# A helical minibinder against a DUF4325 protein

The starting design is a 67-residue minibinder that lays two helices against a DUF4325 domain-containing protein from Methanosphaera. All structures and binding effects here are computed predictions, not measurements.

Target: MKKIILNEIYSSHLEMSFTAEDLFTNQINNNDFSEIIIDFTGITFMSLSFTQEYVYQKTHTSKKITEIKMHEDIKPMLELVEKREK

Starting design: SPEEVRLVKAFIKATKKYIAYLKAVLAELAKMGGDPKARAEFKQKSEILPMIQGQLAYLQALLKEIS

The predicted pose of the binder on its target:
């Protein structure tokens, strides 16, 4: 199991789709761990572009993704994109 | 659906808050024209602002469609 703390690697504001691409390419899919924990501590904004790419990548990875410590202000962003991607 | 309307409204609120933040930061950075770090951040944020404004317009149109 590998834990990724987004604010330690990136920014408190996740604004660009390429940030989600980098997350999956260089942090999640670059190792042999089967389970990845993504820690959202300190993340206060996610753009539509980032969130759309994040959900796309999450649904296409072979890894088990567990999301923790997501602020209430950003949960609706993720929920909306996940609901509409189906 | 009422849940989807609630989520879109929440996302609109967060987007408006972030636009206001970006505008305030850009205004402060403009006063620091001689600092190379401030100039770089100004360029980055000035490129992001129209993208987030486009997101707001998209979400507002979506809200109208589903309401």
């Amino acid at each position: 199991m590998k834990k990724i703390i987004l604010n330690e690697i990136y920014s408190s504001h996740l604004e660009m789709s390429f940030t989600a691409e980098d997350l999956f390419t260089n942090q999640i899919n670059n190792n042999d761990f089967s389970e990845i924990i993504i820690d959202f501590t300190g993340i206060t904004f996610m753009s539509l572009s980032f969130t759309q790419e994040y959900v796309y990548q999450k649904t296409h990875t072979s890894k088990k993704i567990t999301e923790i410590k997501m602020h209430e202000d950003i949960k609706p962003m993720l929920e909306l994109v996940e609901k509409r991607e189906k | 659906s009422p849940e989807e309307v609630r989520l879109v409204k929440a996302f609109i609120k967060a987007t408006k808050k972030y636009i206001a933040y970006l505008k305030a930061v850009l205004a402060e950075l403009a006063k620091m024209g001689g600092d190379p770090k401030a100039r770089a951040e100004f360029k980055q944020k000035s490129e992001i602002l129209p993208m987030i404004q486009g997101q707001l317009a998209y979400l507002q149109a979506l809200l109208k469609e589903i309401s």

On binder helix 1, Leu7, Val8, Ala10 and Phe11 cover a hydrophobic patch formed by target Leu48, Pro76, Met77 and Leu80. Glu4 pairs with target Arg84, and Tyr18 lies against target loop residues His13, Glu15 and Phe45. Helix 2 brings Gln55 and Tyr58 onto target Leu48.

Residues belong to the binder unless marked as the target's. Each mutant is made from, and compared with, the parent: the best design so far.

## Outer surfaces and the contact face

The M32Q+A57K mutant's engagement with the target likely remains steady. Neither position holds a lasting target contact before or after, which may be why the added polarity is tolerated. The parent is unchanged.

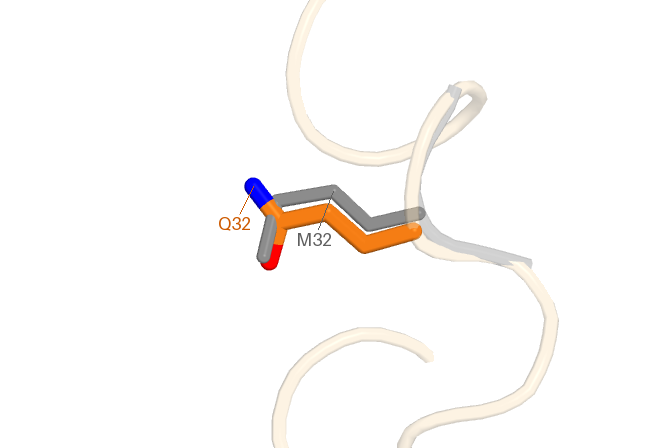
M32Q has no target residue near enough to draw; close-ups show old side chains in gray, new ones in orange and target residues in blue. Dashes in these pictures mark polar contacts in a single prediction; a bond that most other predictions lack is treated as absent in the text.

E4D+R6K+I52R+L62F appears highly detrimental to predicted binding, and the mutant cannot be placed reliably. Shortening Glu4 could strain its salt bridge with target Arg84, while Arg52 puts a charge where isoleucine meets target Phe45. Both explanations are conjecture.

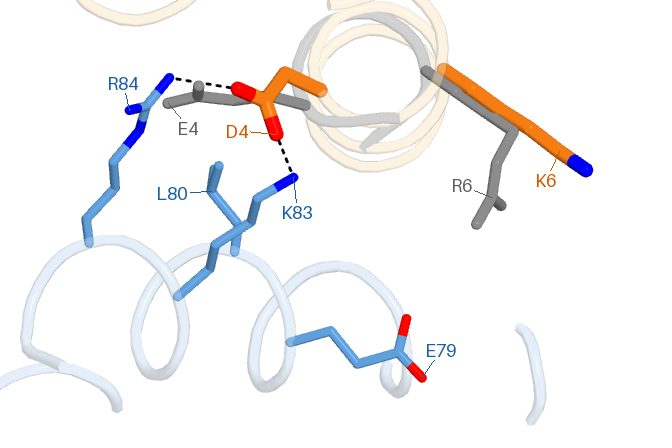
E4D and R6K with target Glu79, Leu80, Lys83 and Arg84.

Here's what L7M+F11Y+Y18W+M51F does to this binder: it sharply lowers predicted affinity. No dependable binding arrangement emerges. All four original residues touch the target and three become bulkier, so crowding is plausible, but no single mutation can be blamed.

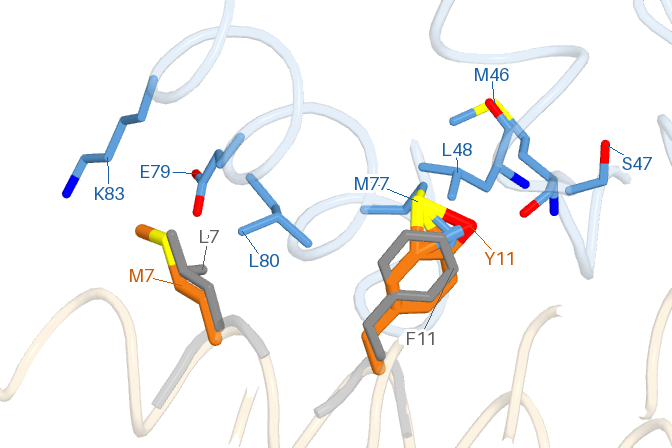
F11Y and L7M with target Leu48, Met77, Glu79 and Leu80.

## The target's Ser47 to Ser49 segment

The L26I+Q55H mutant's engagement likely intensifies greatly, and it becomes the parent. Gln55 rests on target Ser47 and Leu48 and hydrogen-bonds to the latter's backbone; His55 gives up that bond and lies against target Leu48 and Ser49. Phe11 gains target Ser47, while Met51 leaves target Met16. Position 26 has no stable contact either way, so the fit of the compact, polar histidine ring is the likelier cause.

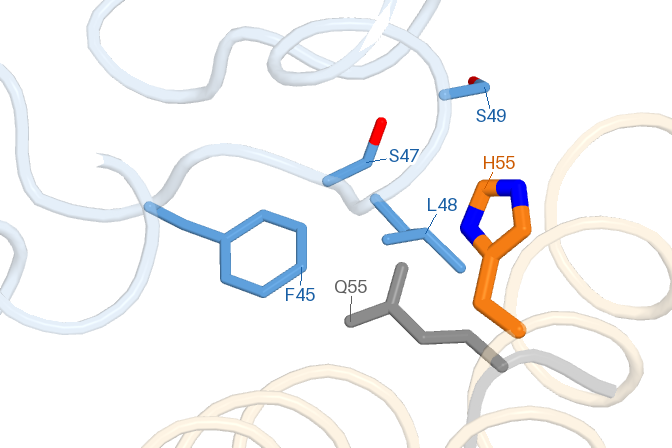
Q55H with target Phe45, Ser47, Leu48 and Ser49.

## The hydrophobic patch and its charged rim

E3Q+A10F appears detrimental to modelled binding. Gln3 removes a like-charge approach to target Glu79, but trades a salt bridge with target Lys83 for a hydrogen bond. Phe10 keeps alanine's contact with target Pro76 and reaches target Asp73, while Tyr18 loses a hydrogen bond to target His13. The polar losses may outweigh the extra packing.

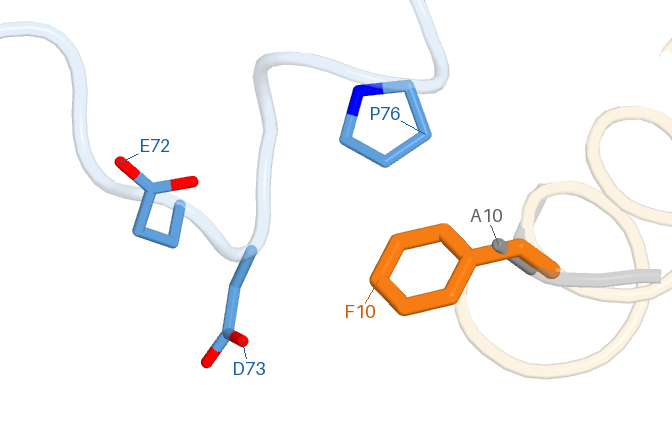
A10F with target Glu72, Asp73 and Pro76.

F11E+Y21F lowers expected affinity steeply, leaving no trustworthy model of the complex. In the parent, Phe11 nestles among target Ser47, Leu48, Met77 and Leu80, where burying a carboxylate would probably be costly. Tyr21, beside target His13, also loses its hydroxyl, with unknown effect.

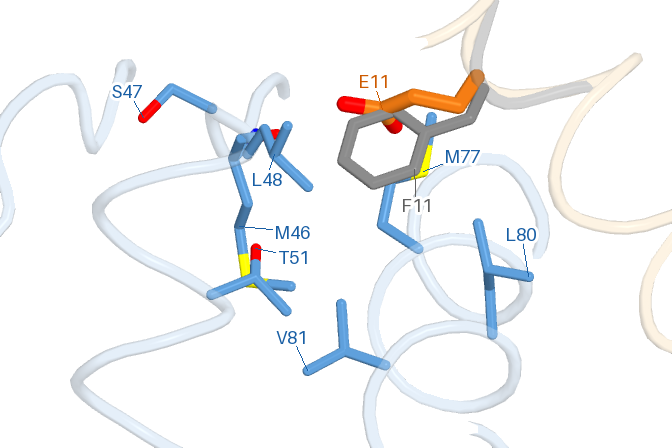
F11E, overlaid on the parent's pose, with target Ser47, Leu48, Met77 and Leu80.

With V8I+A14G+L59F+L62M, engagement likely fades badly. Ile8 and Met62 keep their predecessors' contacts. Phe59 settles on target Leu48 and Leu80, where leucine only grazes the latter, and Phe11 loses both along with target Ser47. The new ring may displace Phe11, and Gly14 may loosen helix 1.

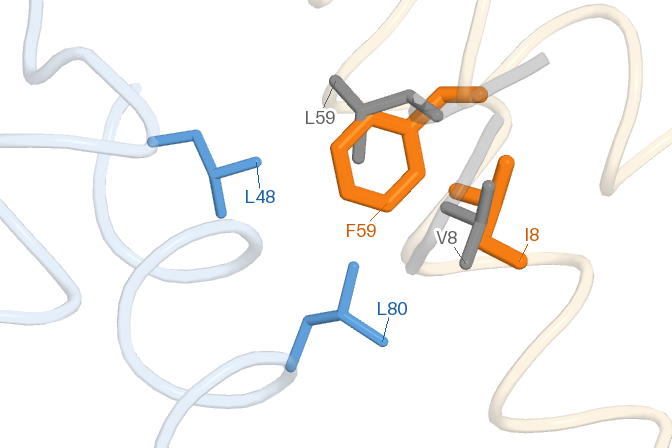
L59F and V8I with target Leu48 and Leu80.

F11I+A14F+Y18K+H55N appears very damaging to predicted binding. Ile11 gains target Pro76 but lacks phenylalanine's contacts with target Ser47 and Leu48. Phe14 spreads over target Phe45, Asp73 and Ile74, Lys18 pairs with target Glu15, and Asn55 hydrogen-bonds to target Ser49. Meanwhile Ala10 and Tyr21 lose their packing, suggesting that the new contacts come with a poorer overall fit.

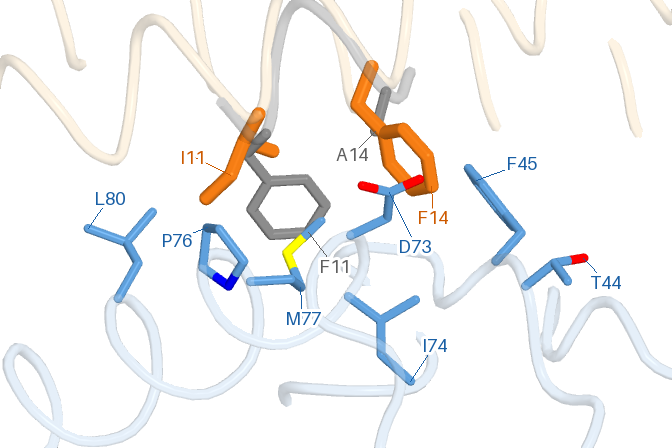
F11I and A14F with target Phe45, Ile74, Pro76 and Met77.

Here's what E3L+L7K+L22M+L62F does: it cuts predicted affinity heavily. Leu3 forfeits the salt bridge to target Lys83. Lys7 makes one with target Glu79 but abandons leucine's contact with target Leu80, and Tyr18 loses its hydrogen bond to target His13. Positions 22 and 62 keep their partners. An exposed ion pair may be poor compensation for lost hydrophobic cover.

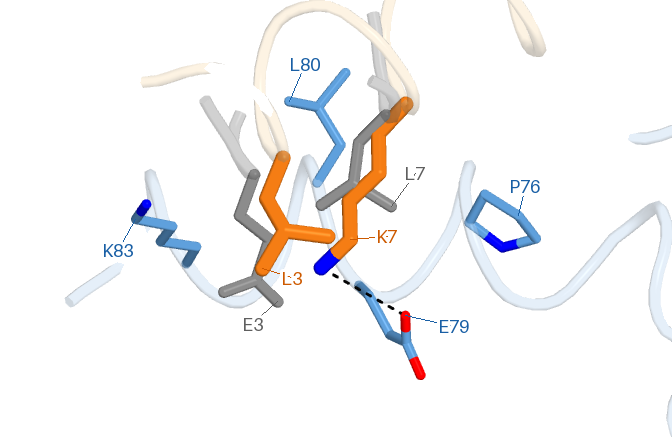
L7K and E3L with target Pro76, Glu79, Leu80 and Lys83.

The V8T+E28R+P36K+P50A mutant's engagement likely intensifies, and all four mutations carry forward into the new parent. Thr8 only skims target Leu80, which valine packs against, and Met51 regains target Met16. The other three positions make no persistent target contact. Replacing two prolines may steady helix 2, but the contacts alone do not explain the gain.

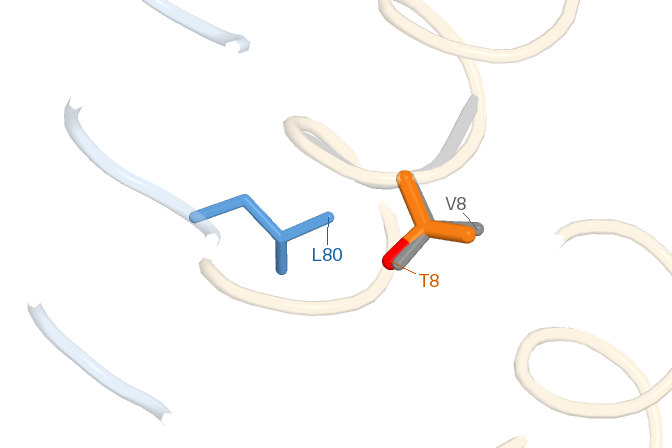
V8T with target Leu80.

## The surface between target Leu48 and Arg84

E4A+H55F appears severely detrimental to computed binding, and the mutant's placement is uncertain. Alanine cannot keep the salt bridge to target Arg84, and phenylalanine sets a larger, nonpolar ring where histidine meets target Ser49. Either could be responsible.

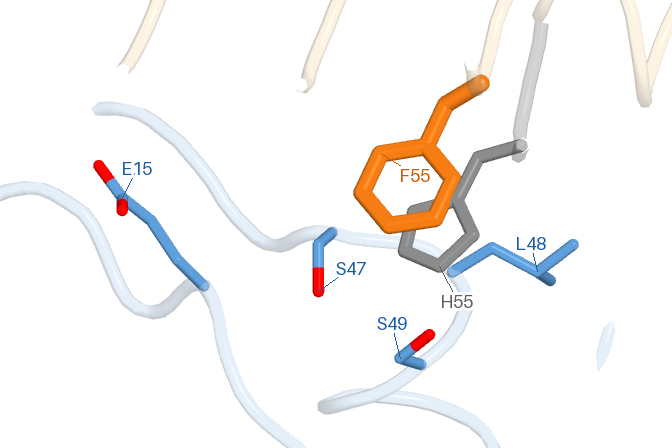
H55F with target Glu15, Ser47, Leu48 and Ser49.

L7F+L62F lowers predicted affinity. Phe7 retains leucine's contacts with target Pro76, Glu79 and Leu80 but loses target Lys83, as does Glu3. Phe62 stays on target Arg84, while Tyr18 loses its hydrogen bond to target His13. The rings find no new partners and may nudge the binder out of position.

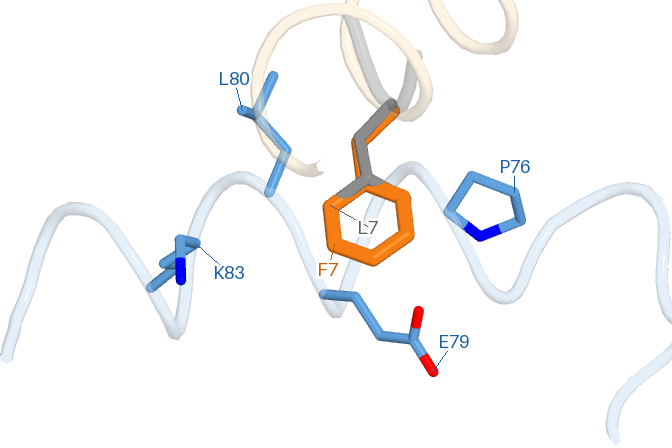
L7F with target Pro76, Glu79, Leu80 and Lys83.

The M51A+H55Q mutant's engagement likely fades sharply. Ala51 loses target Met16, and Gln55 recovers the backbone hydrogen bond to target Leu48 while leaving target Ser49. This fits a preference for histidine despite glutamine's hydrogen bond, although the two mutations are not separated.

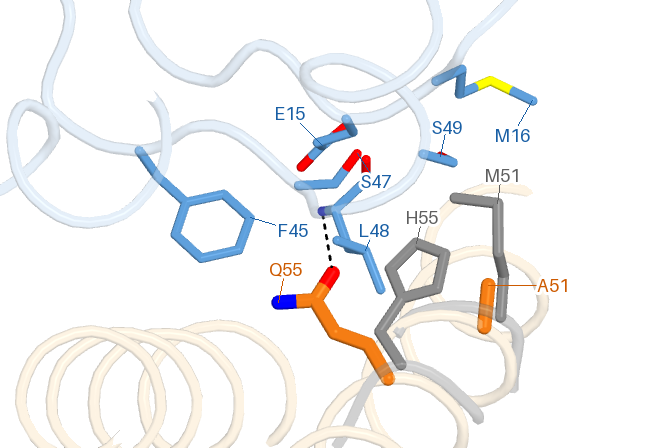
H55Q and M51A with target Met16, Ser47, Leu48 and Ser49.

F11V+H55Y+L59G+I66R appears strongly harmful to modelled binding. Val11 touches target Pro76 and Met77 but lets go of target Ser47 and Leu48. Tyr55 hydrogen-bonds to target Ser49, while Gly59 and Arg66 shed glancing contacts. Tyr58 also leaves target Leu48, and the Glu4 salt bridge breaks. Thinner packing and a glycine within helix 2 may both contribute.

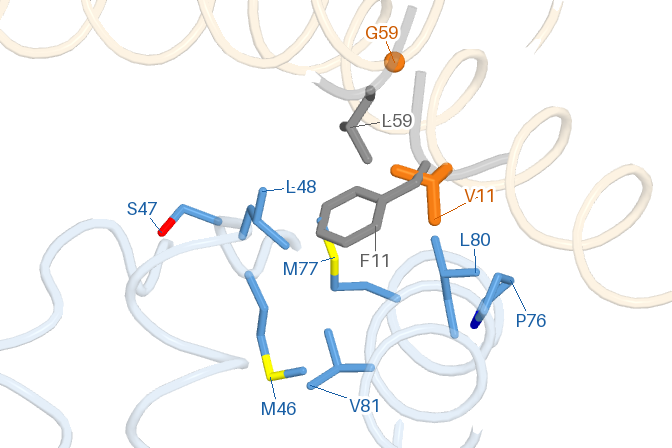
F11V and L59G with target Leu48, Pro76, Met77 and Leu80.

Here's what F11V+A14L+M51S+L59Q does: it keeps predicted affinity about the same, so the parent stays. Val11 again loses target Ser47 and Leu48, and Ser51 releases target Met16. However, Leu14 packs against target Phe45 and Ile74, and Gln59 and Thr8 hydrogen-bond to target Arg84. These gains may offset the losses; in this combination, neither Phe11 nor Met51 seems indispensable.

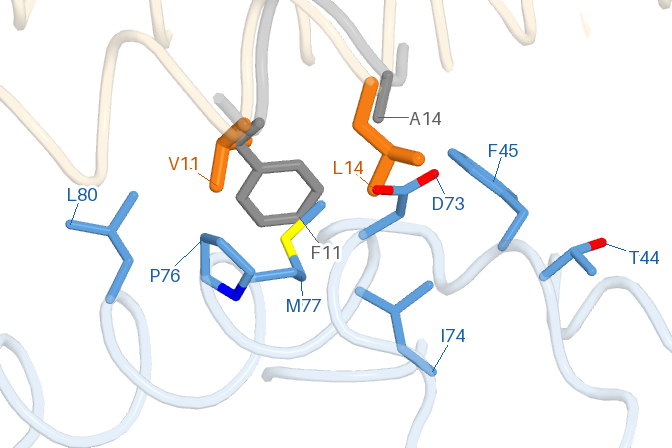
F11V and A14L with target Phe45, Ile74, Pro76 and Met77.

With R6Y+L22I+M51L+H55Y, engagement likely fades drastically, and no convincing bound arrangement is found. Arg6 and Leu22 only brush the target in the parent, so suspicion falls on helix 2, particularly the bulkier tyrosine where His55 meets target Leu48 and Ser49. The cause remains unresolved.

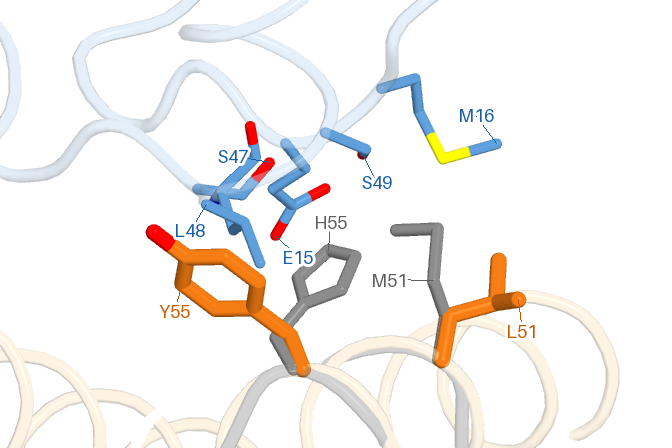
H55Y and M51L with target Met16, Ser47, Leu48 and Ser49.

## The whole interface

The best design carries V8T+L26I+E28R+P36K+P50A+Q55H. Its interface is modelled with confidence, and it is predicted to bind far better than the starting design.

Final design: SPEEVRLTKAFIKATKKYIAYLKAVIARLAKMGGDKKARAEFKQKSEILAMIQGHLAYLQALLKEIS

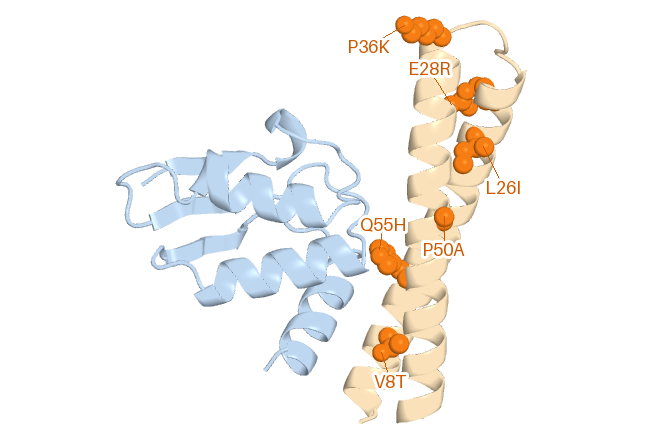
The final complex, with the target in pale blue, the binder in pale orange and side chains changed from the start as orange spheres.

The predictions favor hydrophobic cover over target Leu48, Pro76, Met77 and Leu80, supplied by aliphatic Leu7, small Ala10, and aromatic Phe11 and Tyr58. Valine at 11 is tolerated in one combination that also enlarges position 14 to leucine. Beside target Leu48 and Ser49, they favor histidine at 55: every mutant replacing it fares far worse, though always with other mutations present.

At the edges, the favored design keeps acidic Glu4 and aliphatic Leu62 on target Arg84, and Tyr18 both packing and hydrogen-bonding at target His13 and Glu15. A proline-free helix 2 may also help. Since every mutant combines changes, the cautions are inferences: the predictions disfavor combinations that put charge at 7 or 11, glycine within the helices, or extra aromatic bulk at 7, 10, 59 or 62.